The target was an acyl carrier protein phosphodiesterase from Roseimaritima multifibrata, or possibly one domain of it.

Target sequence: MVERLNYLSHAYLYLDHPYFVAGLAIPDWLSMADRKVRVRSQAAEPWLASEDPRIRQIACGIMRHHEDDRWFHQSRLFVELNLQFALQLRTELPGDDGFRPSFLGHILIELLLDAELIHEDPARVDQYYNCLGHLSPEFVEKTVNAMVPRQTDRLQPLLPRFIAERFLPDYLDNERLWFRLNQIMNRVGLPRLPESLVPWLGEARRSVASARSSLLSSGLPQSKFNP

Starting binder, a nanobody: QVQLQESGGGLVQAGGSLRLSCAASGRTSSIYVMGWFRQAPGKEREFVATVPWSVGGTVYADFVKGRFTLSRDNAKNMVYLQMNSLKPEDTAVYYCGALVLLDRDDIGNFRIYWGQGTQVTVSS

Co-folded model of the target and the binder:
């Protein structure tokens, strides 16, 4: 099961550090670009000592990504909200199909956290994509390939497409969120979500919004992995 | 084991109000979500309102339309459902439910404990 805090939730406090932000995103970028390649903390850790500050920042961001995900998903508040959404999705979705309500609830919390961060300050999403625009996609791929035993040539072409597709703002609108959720469902081989779910996405959005501060701050430990 | 005890049901005229209570006992530290569900004759049990145990963010079924309010008292392990502007279609057995997780690393393997139910009948 893919575990992740979403892109903006990892990065929004650090948008003036492009290579750190890249490190925060790389594990998720790889899951989209090349599932045979993964960069775990153990692979990135030796590179914290690199003489190249860009490599140090990428390594630090990768370490922080995994720390954030571990800590966030272990929090009682995340588990409570995930279970609440899983229960509600069982009642909102038709039949007894394999919609995997716990998985969908997990994804929805993460997407709606990014949506709430954009709603609070719309400049965040522009800053995020502008920050990524400072990256050298070739350098990012080369750096990742130095950390892992299996090489990838799919990360470099992903970065411009990720920036160009600019899907994070779509999470602010329930119809567009439903569309993006269905892209995820299709990618993982799960049934298409019915349009009748759209009103409930509004309820889920309000729940995440009310829990936003607790989910992102009260459960977050003091990290040693900073830019 | 979690035990749930509902109270507060009864017969009320349309437009009236009732307040349901649910007391949780036993291993209450394993409760992550609590709430109310209902089952009308010949229908499946449906969600009414739920709340995460530690954080706010109560969620209501669409048919509630602001008529019901769920509240909780964590110190007493209680949840309440204030039901106002009751309609005949609200007639059902109302169940308190508690979502329990035994292993935090296996969120998909949760269990639901139910109370015995309390009858709510709304007459015209």
């Amino acid at each position: 099961m893919v575990e992740r805090l979403n892109y903006l939730s990892h990065a929004y406090l650090y948008l003036d550090h492009p290579y750190f932000v890249a490190g925060l995103a790389i594990p998720d970028w790889l899951s989209m670009a090349d599932r045979k390649v993964r960069v775990r903390s153990q692979a990135a850790e030796p590179w914290l000592a690199s003489e190249d500050p860009r490599i140090r920042q990428i390594a630090c961001g990768i370490m922080r990504h995994h720390e954030d995900d571990r800590w966030f998903h272990q929090s009682r508040l995340f588990v409570e909200l995930n279970l609440q959404f899983a229960l509600q999705l069982r009642t909102e979705l038709p039949g007894d199909d394999g919609f995997r309500p716990s998985f969908l609830g997990h994804i929805l919390i993460e997407l709606l956290l990014d949506a709430e961060l954009i709603h609070e300050d719309p400049a965040r999403v522009d800053q995020y994509y502008n920050c990524l625009g400072h990256l050298s996609p070739e350098f990012v791929e080369k750096t990742v390939n130095a950390m892992v035993p299996r090489q990838t040539d799919r990360l470099q072409p992903l970065l411009p497409r990720f920036i160009a597709e600019r899907f994070l703002p779509d999470y602010l609108d329930n119809e567009r969120l439903w569309f993006r959720l269905n892209q995820i469902m299709n990618r993982v081989g799960l049934p298409r979500l019915p349009e009748s779910l759209v009103p409930w996405l509004g309820e889920a959005r309000r729940s995440v919004a009310s829990a936003r501060s607790s989910l992102l701050s009260s459960g977050l430990p003091q990290s040693k992995f900073n830019p | 084991q979690v035990q749930l005890q509902e109270s507060g049901g009864g017969l009320v005229q349309a437009g009236g109000s009732l307040r349901l209570s649910c007391a949780a006992s036993g291993r209450t530290s394993s409760i992550y979500v609590m709430g109310w569900f209902r089952q009308a004759p010949g229908k499946e049990r449906e969600f009414v309102a739920t709340v995460p145990w530690s954080v706010g963010g109560t969620v209501y079924a669409d048919f509630v339309k602001g008529r019901f309010t769920l509240s909780r008292d964590n110190a007493k392990n209680m949840v309440y459902l204030q039901m106002n502007s009751l309609k005949p279609e609200d007639t059902a057995v109302y169940y308190c439910g508690a979502l329990v997780l035994l292993d935090r690393d296996d969120i998909g393997n949760f269990r639901i404990y139910w109370g015995q139910g309390t009858q709510v009948t709304v007459s015209s």

The site centred on a target helix carrying Arg76, Glu80, Leu83, Gln84 and Leu87, with a neighbouring helix around Ser207. All three of the nanobody's binding loops (CDR1, CDR2 and CDR3) met the target, as did part of its framework. Numbering is sequential along each chain rather than by an antibody scheme, and every mutation was in the binder. The structures and outcomes described here were all computed, and none was measured in an experiment. Each candidate was made from the running best, initially the starting nanobody, and compared with it.

## Position 104

Mutating arginine 104 to serine lowered predicted affinity. This CDR3 arginine had hydrogen-bonded to the backbone of target Gln74. Serine was probably too short to reach, although the candidate could not be placed reliably on the target.

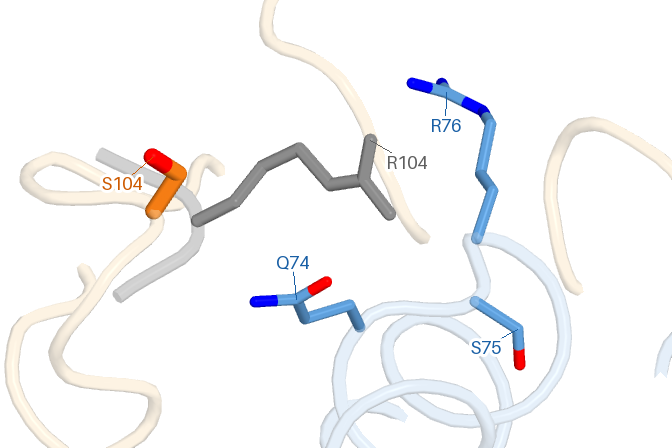
Arginine 104 to serine near target Gln74, Ser75 and Arg76, with the old side chain gray, the new one orange and target residues blue. Only one of the repeated predictions is pictured each time, with dashes for its possible hydrogen bonds; the description keeps to bonds found in a majority of the models.

## Position 54

Serine 54 to glutamine, in CDR2, gave a poorer predicted binder. The serine had hydrogen-bonded to target Arg76 and Glu80. The new arrangement was uncertain, but a longer side chain may have overshot these partners.

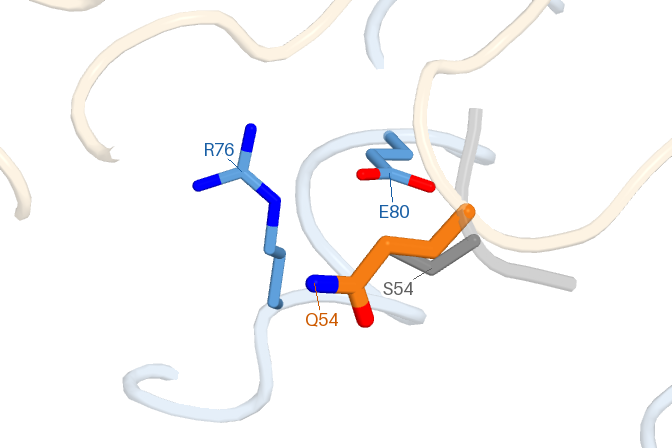
Serine 54 to glutamine, beside target Arg76 and Glu80.

## Positions 59 and 110

Valine 59 to histidine with phenylalanine 110 to glutamine was predicted to destabilize the complex. The CDR2 valine had touched target Gln88, while the CDR3 ring lay against target Leu83, Ala86 and Arg90. Either polar replacement could have spoiled that packing, and no dependable structure emerged.

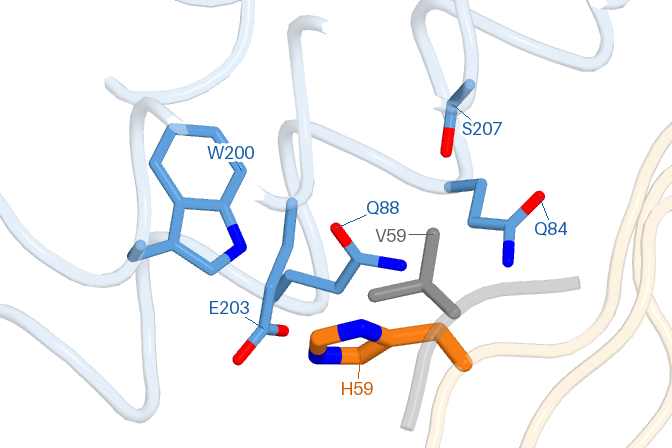
Valine 59 to histidine, near target Gln84, Gln88 and Glu203.

## Positions 32 and 50

Tyrosine 32 to valine plus threonine 50 to isoleucine was expected to make a weaker binder. The CDR1 tyrosine had covered target Arg76, Val79, Glu80 and Leu83, and the CDR2 threonine had hydrogen-bonded to target Gln84 and Gln88. The new contacts were unclear, but losing the ring or the threonine hydroxyl could have been responsible.

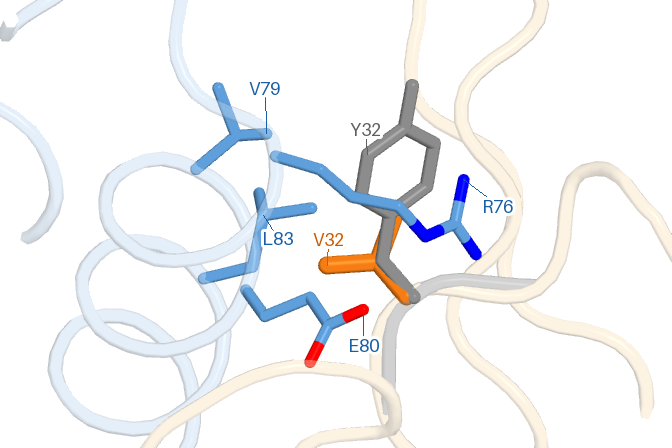
Tyrosine 32 to valine, overlaid on the earlier pose beside target Arg76, Val79, Glu80 and Leu83.

## Positions 52 and 99

With proline 52 to isoleucine and leucine 99 to arginine, predicted affinity was lower. The CDR2 proline had rested against target Glu80 and Gln84, and the CDR3 leucine against target Leu83 and Leu87. Putting a charge on that nonpolar patch was a plausible cause, though neither mutation was tried alone and the pose was unreliable.

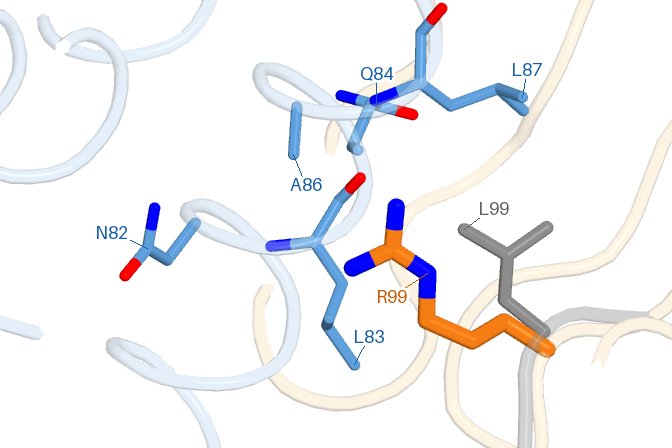
Leucine 99 to arginine, overlaid on the earlier pose near target Leu83 and Leu87.

## Positions 51 and 107

Combining valine 51 to proline with isoleucine 107 to serine produced a poorer predicted binder. In CDR2, the valine's backbone had hydrogen-bonded to target Gln84, and in CDR3 the isoleucine had touched target Asn82 and Leu83. Proline constrains the backbone and serine offers little nonpolar surface, but without a trustworthy structure both explanations remained tentative.

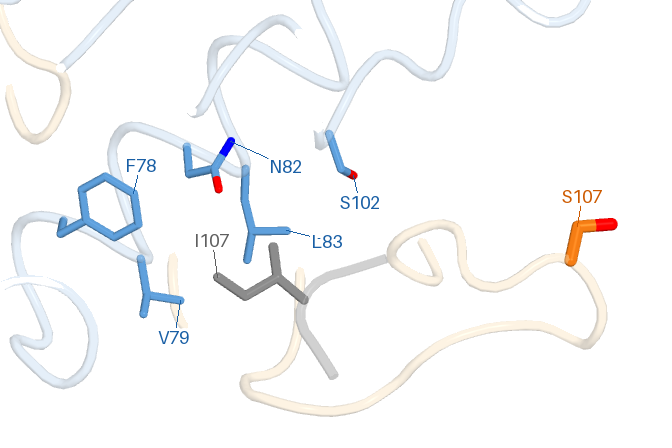
Isoleucine 107 to serine, overlaid on the earlier pose near target Asn82 and Leu83.

## Positions 57 and 101

Glycine 57 to isoleucine with leucine 101 to proline raised predicted affinity, and this candidate became the running best. In CDR2, Ile57 kept the backbone hydrogen bond to target Gln84 and exchanged one to target Ser207 for packing against Ser207 and Ser210. In CDR3, Pro101 touched target Val79 as well as Leu83. The added packing apparently outweighed two further lost hydrogen bonds, from binder Thr50 to target Gln88 and binder Ser54 to target Arg76.

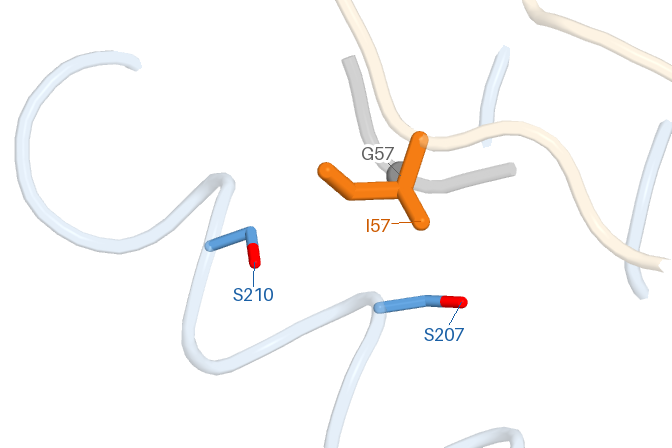
Glycine 57 to isoleucine, beside target Ser207 and Ser210.

## Positions 50 and 57

Threonine 50 to valine together with isoleucine 57 to alanine was predicted to destabilize the complex greatly. Valine lacked the hydroxyl that had bonded to target Gln84, and alanine offered less bulk toward target Ser207 and Ser210. Either loss may have mattered, and the binding arrangement was unresolved.

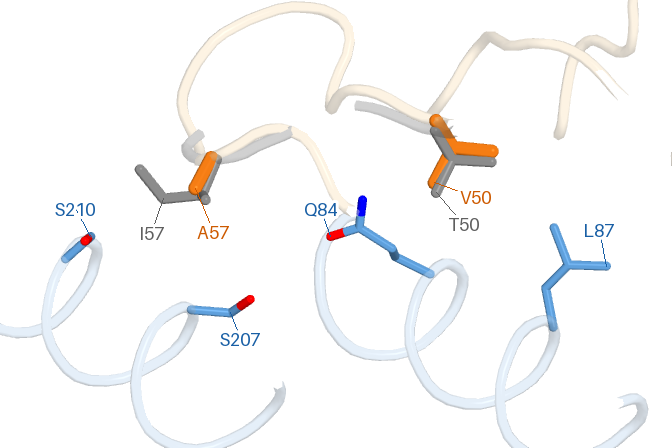
Isoleucine 57 to alanine and threonine 50 to valine, overlaid on the earlier pose near target Gln84, Ser207 and Ser210.

## Positions 32 and 107

After tyrosine 32 to glycine and isoleucine 107 to tyrosine, predicted affinity was far lower. Glycine removed the ring spanning the target's central helix, while tyrosine may have crowded the spot where isoleucine had met target Asn82. No convincing pose was available to check this.

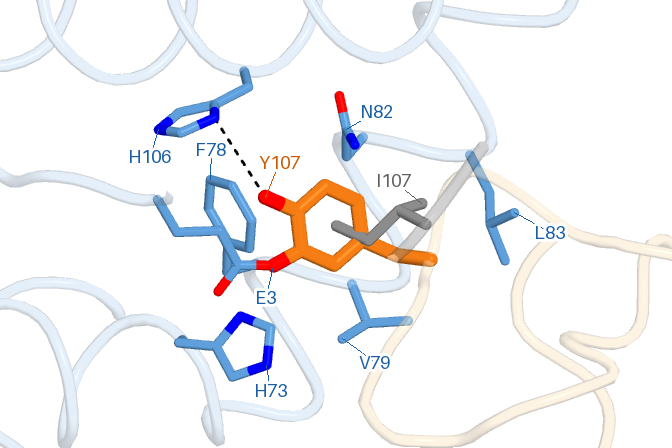
Isoleucine 107 to tyrosine, near target Val79, Asn82 and Leu83.

## Position 108

Glycine 108 to aspartate improved the modelled interface and was carried forward. The CDR3 glycine had hydrogen-bonded to target Ser102 through its backbone, whereas aspartate used its side chain, a good acceptor that probably anchored the loop better. Binder Ser54 also regained its bond to target Arg76 and binder Ile107 reached target Ser102, although binder Ile57 lost contact with target Ser210.

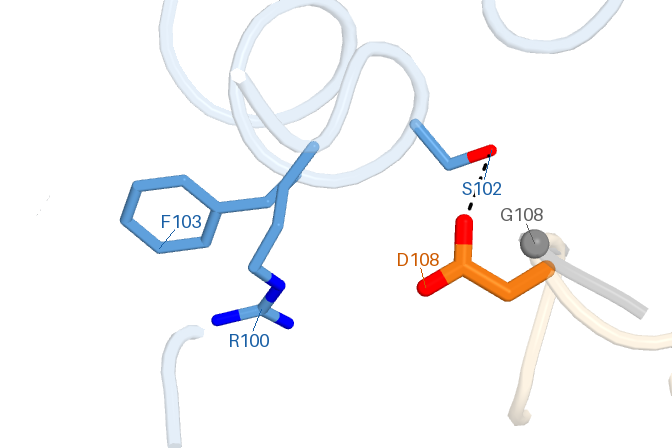
Glycine 108 to aspartate, beside target Arg100, Ser102 and Phe103.

## Position 52

Proline 52 to leucine gave a far better predicted binder, the new running best. Leucine retained the contacts with target Glu80 and Gln84 and added target Leu77 and Leu81. Covering those hydrophobic side chains probably drove the gain, despite lost hydrogen bonds from binder Ser54 to target Arg76 and from the binder Thr50 backbone to target Gln84. Isoleucine had been tried here only alongside another mutation, so its own effect remained unknown.

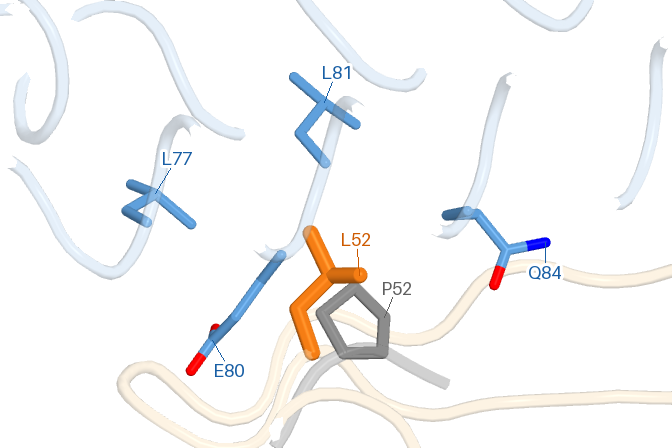
Proline 52 to leucine, among target Leu77, Glu80, Leu81 and Gln84.

## Position 29

Serine 29 to lysine left predicted affinity about the same and was not kept. Both residues bonded to target Arg76 through the CDR1 backbone, which likely made the side chain unimportant.

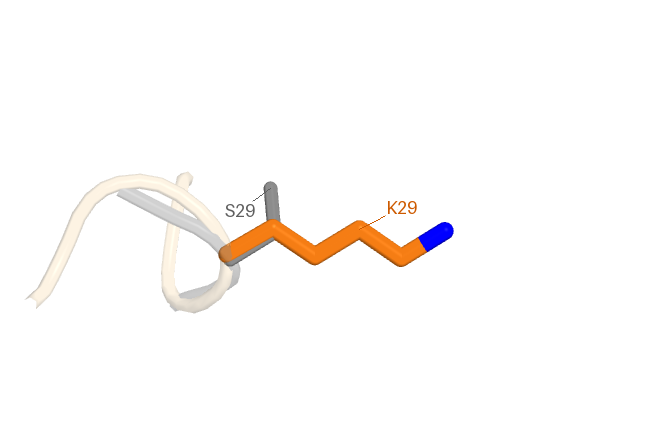
Serine 29 to lysine, with no target residue close enough to draw.

## Position 53

On mutating tryptophan 53 to glutamate, the modelled interface deteriorated. The CDR2 backbone hydrogen bond to target Glu80 disappeared, and glutamate only grazed target Arg76 and Glu80. Binder Asp108 also lost packing against target Ser102. The ring may have supported the loop's shape, or the new charge may have been unwelcome near target Glu80.

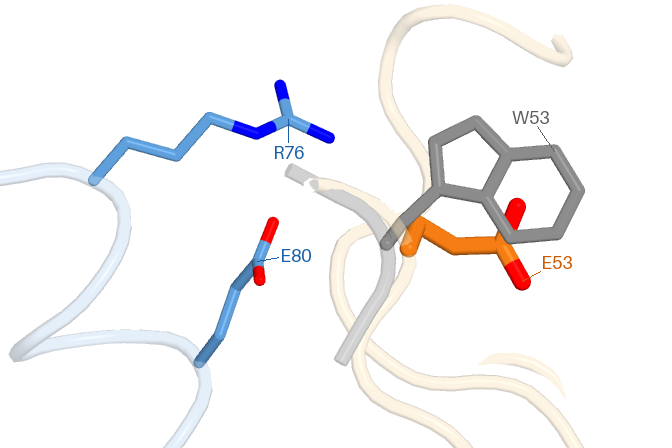
Tryptophan 53 to glutamate, near target Arg76 and Glu80.

## Positions 32 and 54

The candidate with tyrosine 32 to leucine and serine 54 to arginine was expected to be a much weaker binder. Of the tyrosine's partners, leucine kept only target Leu83. Arginine formed a salt bridge with target Glu80 but brought positive charge close to target Arg76, which lost its bonds to the backbone of binder Ser29 and Ile31. The salt bridge apparently could not offset this disruption.

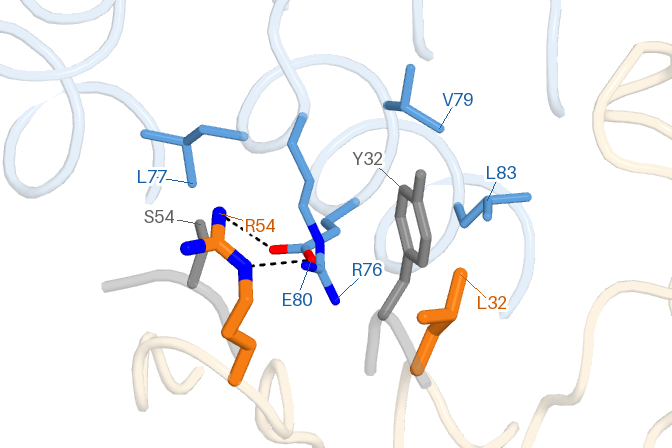
Serine 54 to arginine and tyrosine 32 to leucine, near target Arg76, Glu80 and Leu83.

## Position 57

Isoleucine 57 to aspartate sharply lowered predicted affinity. The isoleucine had by now settled against target Ser210 and Ala211. The candidate's placement was doubtful, but burying a charge there would probably have been costly.

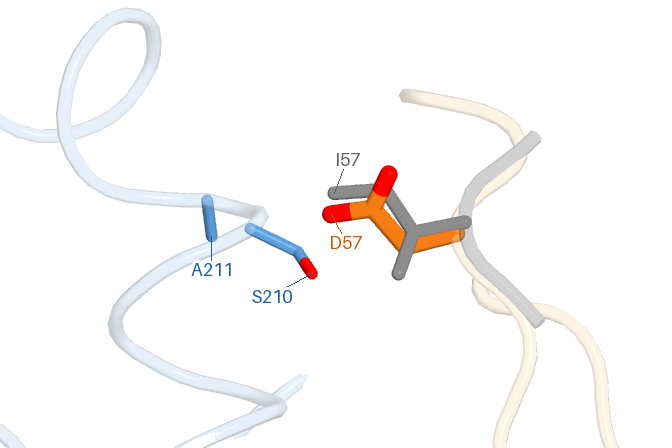
Isoleucine 57 to aspartate, overlaid on the earlier pose beside target Ser210 and Ala211.

## Positions 32 and 107 again

Tyrosine 32 to phenylalanine with isoleucine 107 to valine was predicted to stabilize the complex, and both mutations were kept. Phenylalanine still covered target Arg76, Val79 and Glu80, though no longer Leu83. Valine touched target Asn82, Leu83 and Ser102, where isoleucine had met only Asn82. Binder Val33 and Arg104 gained packing against target Leu83 and Val79 respectively, and binder Asp106 hydrogen-bonded to target Ser102. Together, the two small trims may have let the loops settle more snugly.

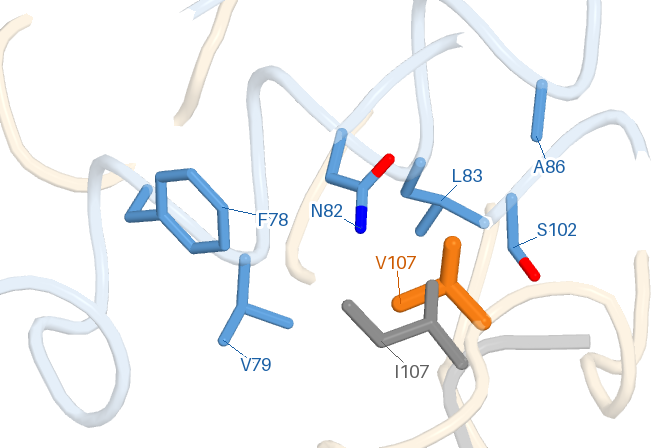
Isoleucine 107 to valine, near target Asn82, Leu83 and Ser102.

## Positions 29 and 110

Serine 29 to glutamine plus phenylalanine 110 to tryptophan made little difference to predicted affinity, so the running best stood. Glutamine kept the backbone bond to target Arg76. Tryptophan retained target Leu83 and Arg90, added Ala86 and Leu87, and hydrogen-bonded to Ser102. Other CDR3 contacts formed too, but those just gained by binder Val33, Arg104 and Asp106 vanished, perhaps cancelling the benefit.

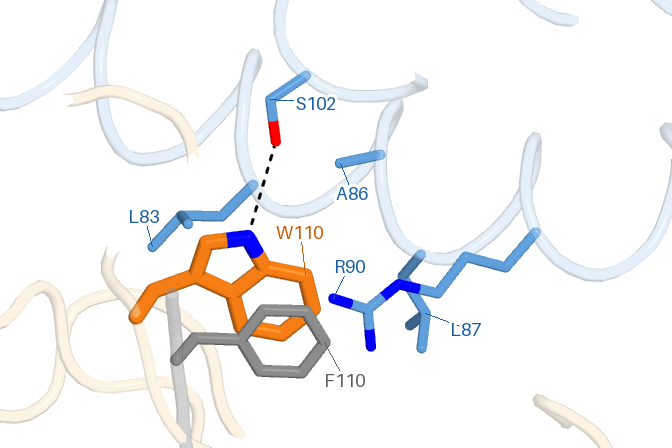
Phenylalanine 110 to tryptophan, among target Leu83, Ala86, Leu87, Arg90 and Ser102.

## The overall best

The best design carried tyrosine 32 to phenylalanine, proline 52 to leucine, glycine 57 to isoleucine, leucine 101 to proline, isoleucine 107 to valine and glycine 108 to aspartate. It was a far better predicted binder than the start, with a confidently modelled interface.

Final sequence: QVQLQESGGGLVQAGGSLRLSCAASGRTSSIFVMGWFRQAPGKEREFVATVLWSVGITVYADFVKGRFTLSRDNAKNMVYLQMNSLKPEDTAVYYCGALVPLDRDDVDNFRIYWGQGTQVTVSS

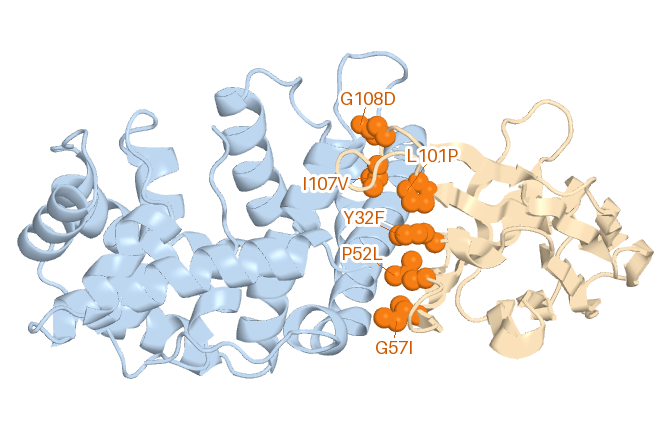
The final complex, with the target pale blue, the binder pale orange and the mutated side chains as orange spheres.

The predictions favored nonpolar packing along the target's helices, most clearly from binder Leu52 against target Leu77 and Leu81. They also favored binder Ile57 beside target Ser210 and Ala211. Paired mutations suggested, less firmly, aromatic rings at binder positions 32 and 110, leucine at 99 and a compact hydrophobic residue at 107.

Around this core, the preferred polar contacts were binder Ser54 with target Glu80, binder Arg104 with the target Gln74 backbone, and binder Asp108 with target Ser102 and, through a salt bridge in the final model, target Arg90. Binder position 29 appeared tolerant. The predictions argued against acidic residues at binder positions 53 and 57, long side chains at 54 and a short one at 104.